# Minibinder variants against a FabZ family dehydratase

The target is a 3-hydroxyacyl-ACP dehydratase FabZ family protein from Actinomycetes.

Target sequence: MSAPVGQEAIRGLLPQRFPLLLVDRVVEVRPDGIVAEKAVTAAEWCYAGLDETTPPEAYAYPVALLLESFGQAAALAWFLRSGAGVPGPGSGLLPLFVGVRELRLSGAAYPGDVLRHDVRLDKVVDGAAVASGTVTVGGRTTAVIGELIAAVRPGAALAELG

Starting binder sequence: MDEPLALASPASLAIQYLKDDFGKEPSPEMIRLARKLIKAEEEYAETGDDAVRQRANDIDHDLYKVSMAEDRRLLAEARQ

Here is the predicted structure of the unmutated complex.
């Protein structure tokens, strides 16, 4: 269960594809967590339209995409622990991301950096998960996620909420 | 921050990010795209149809593009 997981396995578990599949590889799998990586490159679509006059700080990897990448890592941890089929396609079950709390940002990642997501599954119960973790670049913490909450509900229940 | 609704659901993450970073309501275009994404995600959860998965991915990408353009506009205004 601690063996590295490559792209073919990731695509078997996550529904996202280009350009929103934001986990490159899984470095480590634990019963209660995961370590996953996403390289930030100059070829990212989020850098479209930037040029040589753009200030260097504007090349920071957007926080929304960093959170998406972290969330994808957390989903992998949850699915690997729970078995791949529970919230799978065609199941009628919709993974509902409830929210993120206690997000703390420090510094940023830039083209050439690798985001390292260290995710802990703090609680997994019937139909829900609570995760936390850090995102580091070269050992430097760039984000701390205090609480990420997930639930699985029938798709009809989501329509009722909205 | 009381009842955030996003998990592995890109629509919720994009909406929450915009609200949390700038204290602003989502634009009408953001709301329209988010509603389309939720419908596509619902259909995918029910059917497992790969064409629906691709459509949801495309809508999600459009939602992030709109979110990033707004972020850049706000940052440019602040740097004046």
């Amino acid at each position: 269960m601690s063996a590295p997981v490559g792209q073919e396995a990731i695509r078997g578990l996550l529904p996202q594809r280009f350009p929103l599949l934001l986990v490159d590889r899984v470095v480590e799998v634990r019963p209660d967590g995961i370590v996953a990586e996403k390289a930030v490159t100059a070829a990212e679509w989020c850098y479209a339209g930037l040029d040589e006059t753009t200030p260097p700080e504007a090349y920071a990897y957007p926080v929304a995409l960093l959170l998406e990448s972290f969330g994808q890592a957390a989903a992998l941890a949850w699915f690997l622990r729970s078995g791949a089929g529970v919230p799978g396609p065609g199941s009628g079950l919709l993974p509902l991301f409830v929210g993120v709390r206690e997000l703390r940002l420090s510094g940023a990642a830039y083209p050439g950096d690798v985001l390292r997501h260290d995710v802990r599954l703090d609680k997994v119960v019937d139909g829900a998960a609570v995760a936390s973790g850090t995102v580091t670049v070269g050992g430097r913490t760039t984000a701390v996620i205090g609480e990420l909450i997930a639930a699985v509900r029938p798709g009809a229940a989501l329509a009722e909420l909205g | 921050m009381d009842e955030p609704l996003a998990l592995a659901s890109p629509a919720s993450l994009a909406i929450q990010y915009l609200k949390d970073d700038f204290g602003k309501e989502p634009s009408p275009e953001m709301i329209r795209l988010a509603r389309k994404l939720i419908k596509a995600e619902e259909e995918y959860a029910e059917t497992g149809d790969d064409a629906v998965r691709q459509r949801a991915n495309d809508i999600d990408h459009d939602l992030y593009k709109v979110s990033m353009a707004e972020d850049r506009r706000l940052l440019a205004e602040a740097r004046q």

All structures and binding effects described here are computed predictions, not measurements.

## 1. N57E

In the starting design, the initial baseline, N57 on binder helix 3 rests against target R17 and hydrogen-bonds to the backbone of R17 and F18. Carrying N57E, the binder is predicted to be severely impaired in binding, and N57 stays. No reliable bound arrangement emerges. Glutamate is longer and lacks asparagine's hydrogen-bond donor, so it probably cannot pair with this loop in the same way.

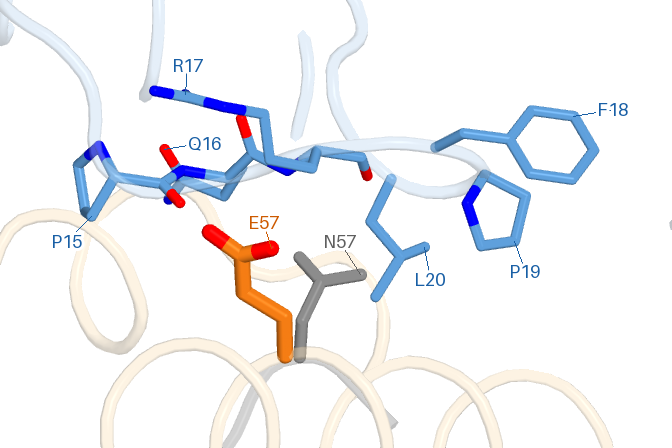
N57E laid onto the baseline pose near target R17 and F18, with the old side chain gray, the new one orange and target residues blue. Dashes in these pictures mark polar contacts in a single prediction; the text goes by what most predictions agree on, which may be fewer bonds.

## 2. R53D

Binder R53, on helix 3, touches target P15 and R17, despite sharing the latter's positive charge. With R53D in place, predicted binding is weaker than for the baseline, so the mutation is dropped. Aspartate still reaches P15 but loses R17. The long side chain's packing seems to be worth more than relief from charge repulsion.

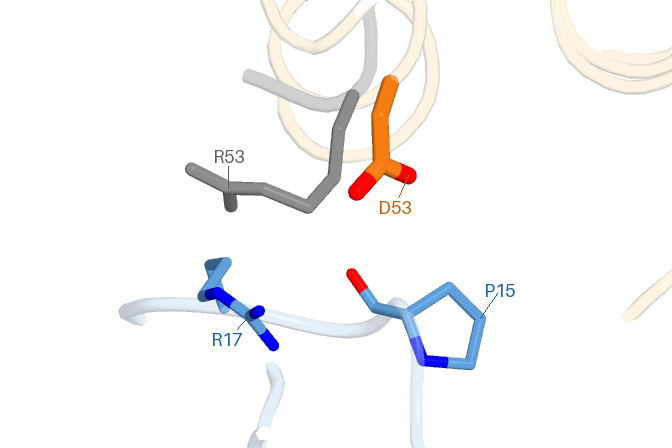
R53D beside target P15 and R17.

## 3. P4L

P4, in the binder's N-terminal loop, only grazes target V98. After P4L, the binder likely binds as before, and the baseline stands. Leucine finds no lasting contact, which suggests that extra hydrophobic surface has little to offer here.

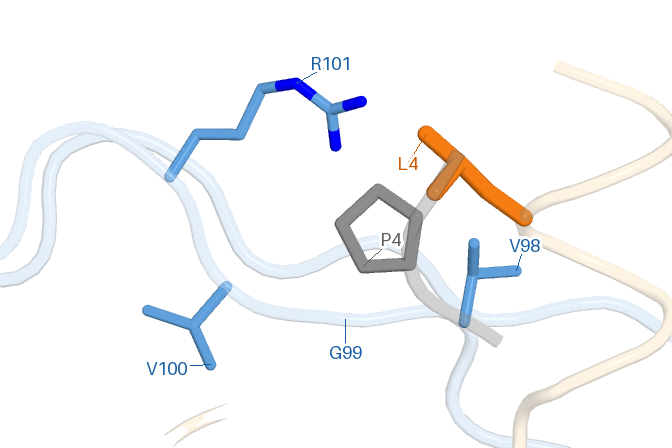
P4L with the target stretch from V98 to R101.

## 4. Q16R

Binder Q16, on helix 1, brushes target G99. For the Q16R variant, binding probably persists unchanged, and glutamine is retained. The arginine does not settle against the target, so its added reach and charge apparently go unused.

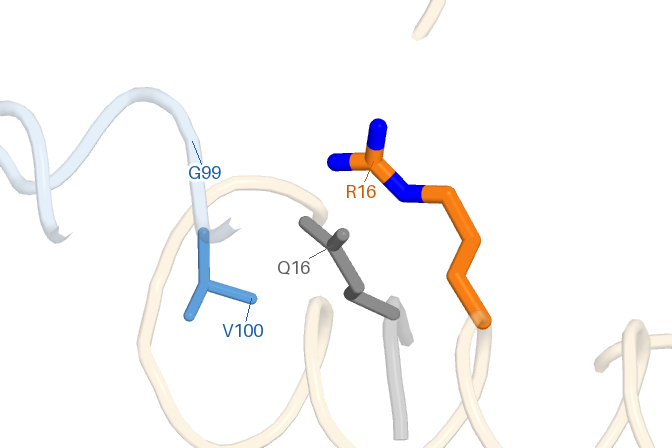
Q16R near target G99 and V100.

## 5. E41M

Binder E41, on helix 2, makes marginal contact with target L94. The E41M form is predicted to perform on a par with the baseline and is not adopted. Methionine does lie against L94, a reasonable hydrophobic pairing, but the contact brings no evident gain.

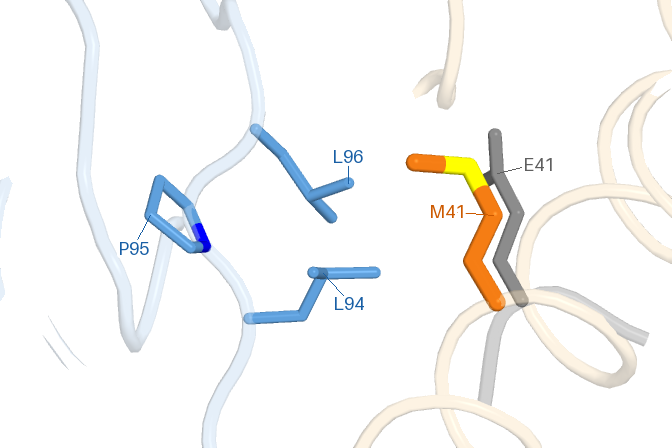
E41M beside target L94, P95 and L96.

## 6. L5I

L5, in the binder's N-terminal loop, lightly touches target L96. Carrying L5I, the binder is essentially unchanged in predicted binding, and L5 stays. Isoleucine makes no persistent contact, consistent with a position that contributes little.

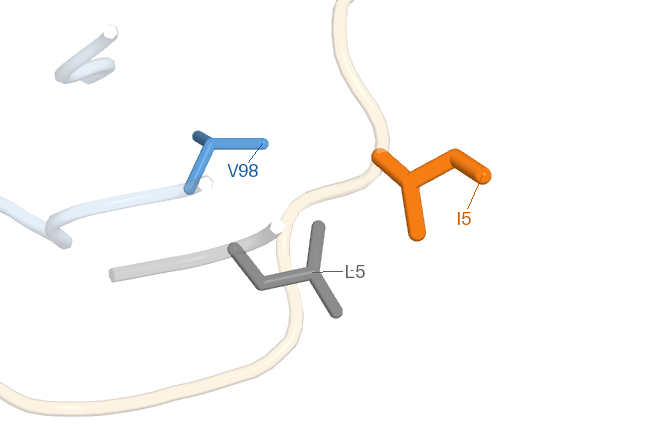
L5I near target V98, with the baseline binder laid onto the variant's pose.

## 7. D60W

Binder D60, on helix 3, sits against target L20 and close to the similarly charged E68. With D60W in place, modelled binding is weaker than for the baseline, so D60 remains.

Tryptophan contacts both L20 and E68. Elsewhere, binder L13 gains contact with target V100, and binder Q16 hydrogen-bonds to that residue's backbone. These gains do not explain the decline, though the large ring may be awkward to accommodate.

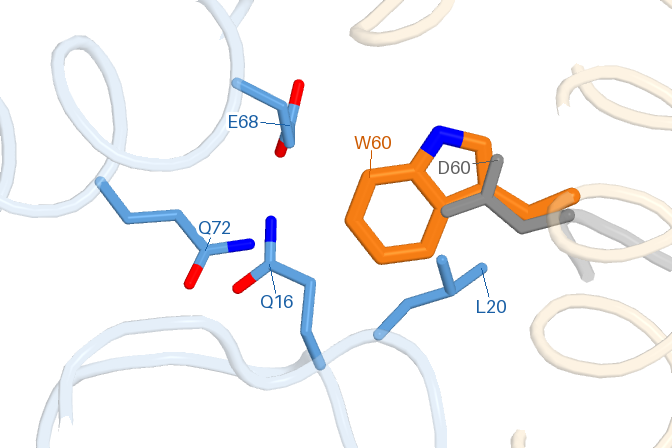
D60W among target Q16, L20, E68 and Q72.

## 8. R72F

Binder R72, on helix 3, hydrogen-bonds to the backbone of target C46. After R72F, the binder likely binds far more loosely, and the mutation is discarded. The variant cannot be placed on the target with confidence. A phenyl ring cannot replace arginine's hydrogen bond, which may anchor this end of the helix.

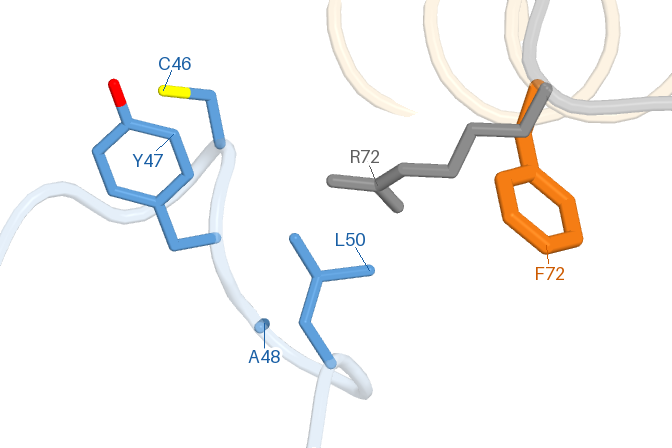
R72F laid onto the baseline pose near target C46, Y47, A48 and L50.

## 9. P4A

This mutation puts alanine in place of binder P4, the loop residue that skims target V98. For the P4A variant, binding probably stays much the same, and proline is kept. The pose shifts, and alanine holds no stable contact. Together with P4L, this suggests a tolerant position.

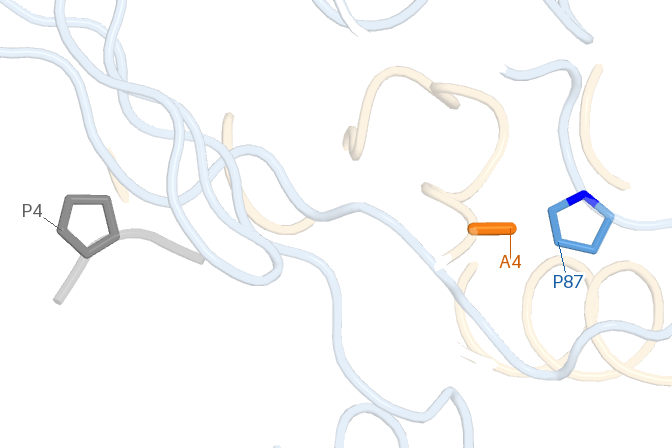
P4A near target P87, with the baseline binder laid onto the variant's pose.

## 10. L7I

Binder L7, also in the N-terminal loop, has no consistent target contact in the baseline. The L7I form is expected to perform about as well as the baseline and is not carried forward. Isoleucine just reaches target R153, presumably too lightly to matter.

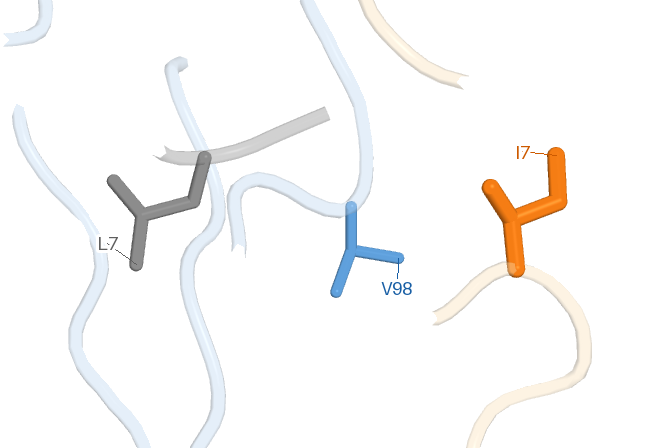
L7I near target V98, with the baseline binder laid onto the variant's pose.

## 11. Y64L

Binder Y64, on helix 3, lies against target L20, W45, A64, L65 and E68, and hydrogen-bonds to E68. Carrying Y64L, the binder is greatly improved in predicted binding, and this variant becomes the baseline.

Leucine keeps the packing with L20, L65 and E68 but gives up W45, A64 and the hydrogen bond. Meanwhile, binder A8 meets target L94, and binder P10 meets target G71 and Q72. The smaller side chain may fit this largely hydrophobic patch better, letting the N-terminal loop and helix 1 settle onto the target.

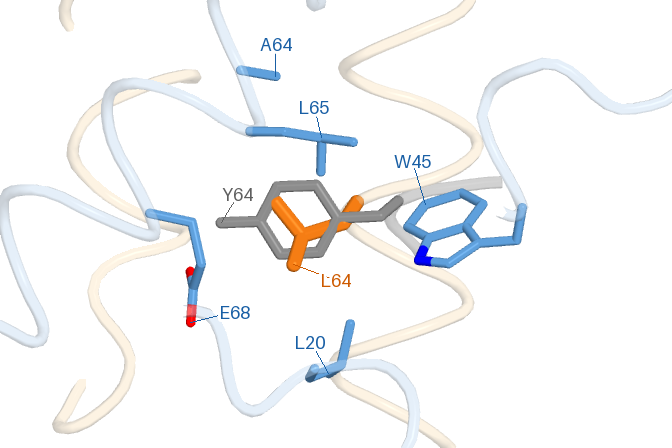
Y64L among target L20, W45, A64, L65 and E68.

## 12. Y17E

In the Y64L baseline, Y17 on binder helix 1 nestles among target V63, L67, L103 and L105. With Y17E in place, predicted binding is much weaker, so tyrosine stays.

Glutamate only skirts target residues V100 to L103. Binder L13 trades target L67 for V98 and G99, binder L7 loses a backbone hydrogen bond with target F97, and binder P10 leaves target Q72, although binder M68 gains target L65. A charge probably suits this hydrophobic pocket poorly, and removing the ring appears to unsettle the neighboring contacts.

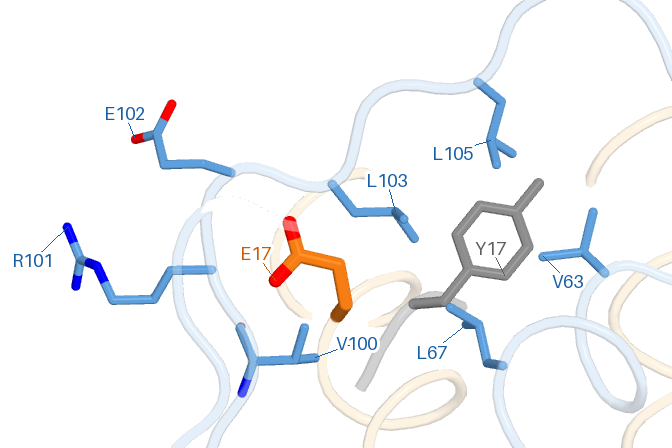
Y17E with target V63, L67, V100 to L103, and L105.

## 13. L7R

In the current baseline, binder loop residue L7 pairs with target F97 through a backbone-to-backbone hydrogen bond. After L7R, the binder likely binds much more loosely, and leucine is retained.

Arginine loses that bond and merely brushes target L96 and F97. Binder A8 parts from target L94, and binder P10 from target G71 and Q72, while binder L64 picks up target A64. A long, charged side chain may keep the loop from lying along this hydrophobic strand.

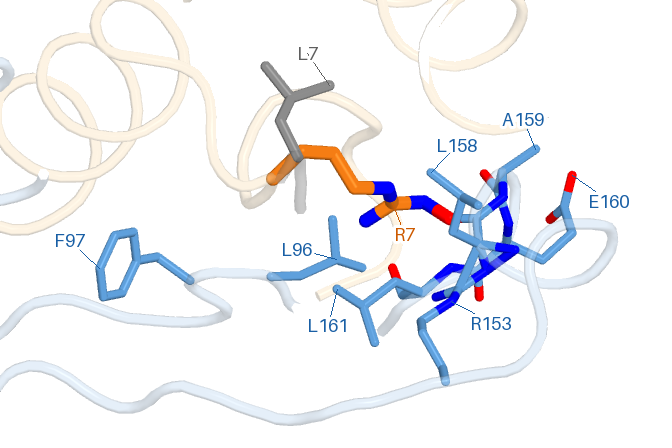
L7R with target L96, F97, R153 and L158 to L161.

## 14. E41I

E41, on binder helix 2, now rests against target L94. For the E41I variant, binding probably deteriorates sharply, and the baseline stands.

Isoleucine keeps the L94 contact. Binder I38 gains target L158 and binder L64 gains target W45 and A64, but binder A8, P10 and L13 lose target L94, Q72 and L148, respectively. Branching close to the backbone may disturb the helix or crowd the nearby loop. That would fit the neutral result for unbranched methionine, although E41M comes from a different baseline.

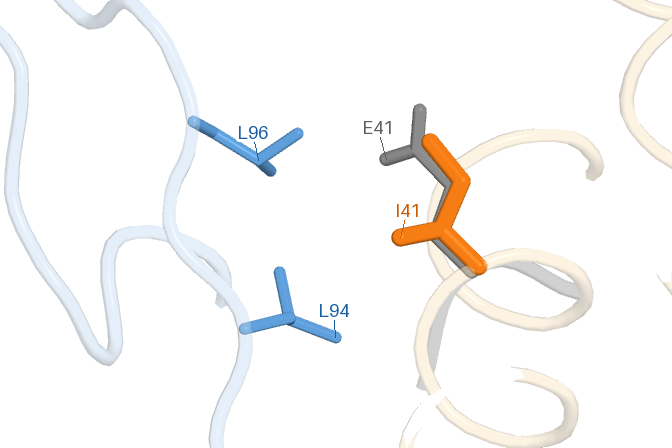
E41I beside target L94 and L96.

## 15. E42A

Binder E42, on helix 2, forms a salt bridge with target R153 and touches A156. The E42A form is predicted to match the baseline and is not adopted.

Alanine contacts target G155 instead. Binder A6 and I38 gain target V98 and L158, respectively, and binder K39 hydrogen-bonds to the backbone of target G162, while binder D71 loses its bond to target V63. The salt bridge may be dispensable, or the new contacts may offset its loss.

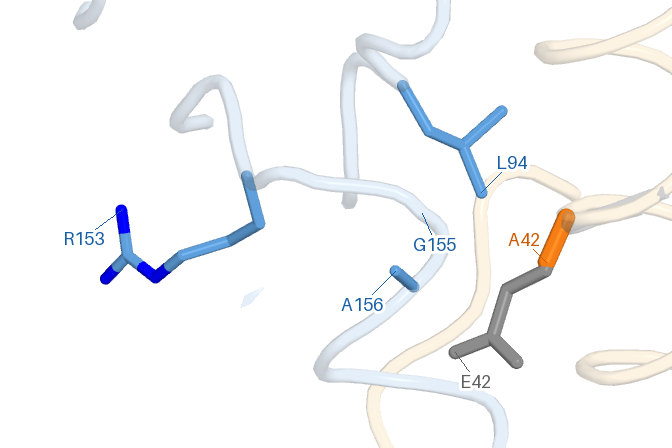
E42A near target L94, R153, G155 and A156.

## 16. L7K

Lysine replaces binder L7, the loop residue whose backbone bonds to target F97. Carrying L7K, the binder is predicted to be greatly impaired relative to the baseline, so L7 stays.

Lysine makes only glancing contact with target L96 and F97. Binder P10 and L13 lose target Q72 and L67, respectively, and the backbone of binder A11 loses its hydrogen bond to target E68. As with arginine, a long cationic side chain seems to dislodge the loop, whereas hydrophobic isoleucine is tolerated on the earlier baseline.

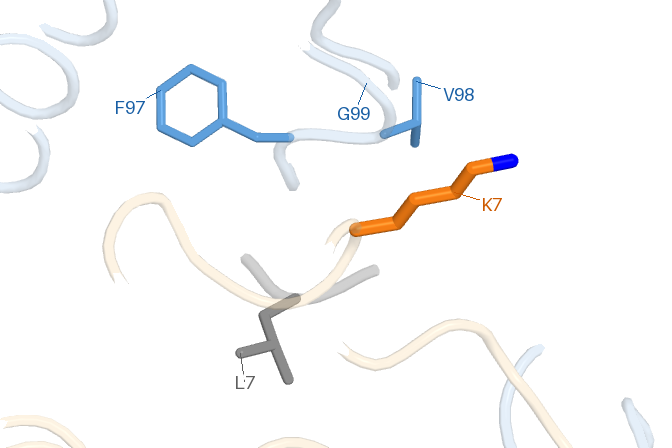
L7K near target F97, V98 and G99, with the baseline binder laid onto the variant's pose.

## 17. D71E

Binder D71, on helix 3, touches target V63 and hydrogen-bonds to its backbone. With D71E in place, predicted binding is stronger than for the baseline, and the mutation is kept.

Glutamate preserves those interactions, adds contact with target P62 and hydrogen-bonds to the backbone of target A64. The extra methylene probably brings the carboxylate within better reach of the backbone NH groups at the start of this target helix.

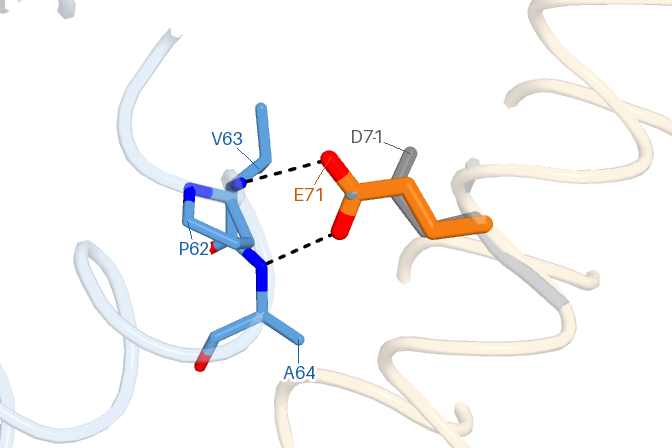
D71E beside target P62, V63 and A64.

## The final design and what the target favors

The best design carries Y64L and D71E and is predicted to bind far better than the start, with a confidently modelled interface.

Final binder sequence: MDEPLALASPASLAIQYLKDDFGKEPSPEMIRLARKLIKAEEEYAETGDDAVRQRANDIDHDLLKVSMAEERRLLAEARQ

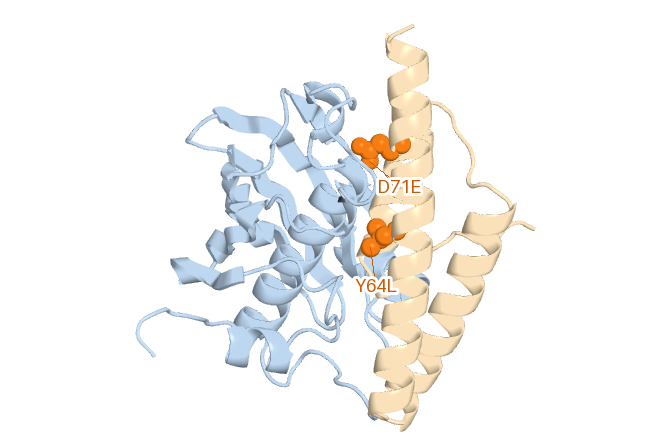
The final complex, with the target pale blue, the binder pale orange and the side chains changed by Y64L and D71E as orange spheres.

On binder helix 3, the predictions favor polar side chains that reach the target's backbone: asparagine at 57 for target R17 and F18, arginine at 53 and 72 for target P15 and C46, and glutamate at 71 for target V63 and A64. Position 64 favors leucine over tyrosine against target L20, L65 and E68. Binder H61, K65 and M68 cover target W45, and the backbone of A45 on helix 2 bonds to target G90 to G92, though no variant tests these positions.

On the N-terminal side, the predictions favor hydrophobic residues: leucine at binder position 7, whose backbone pairs with target F97, and tyrosine at 17, in the pocket formed by target V63, L67, L103 and L105. Binder A8, P10 and L13 add packing between these points.

The changes to avoid are positive charge at binder position 7, acidic residues at 17, 53 or 57, large aromatics at 60 or 72, and isoleucine at 41. The substitutions tried at 4, 5, 16 and 42 make little predicted difference. Overall, the predictions favor side chains that let the whole binder seat well, and simply adding local contacts or removing a like-charge pair is not enough.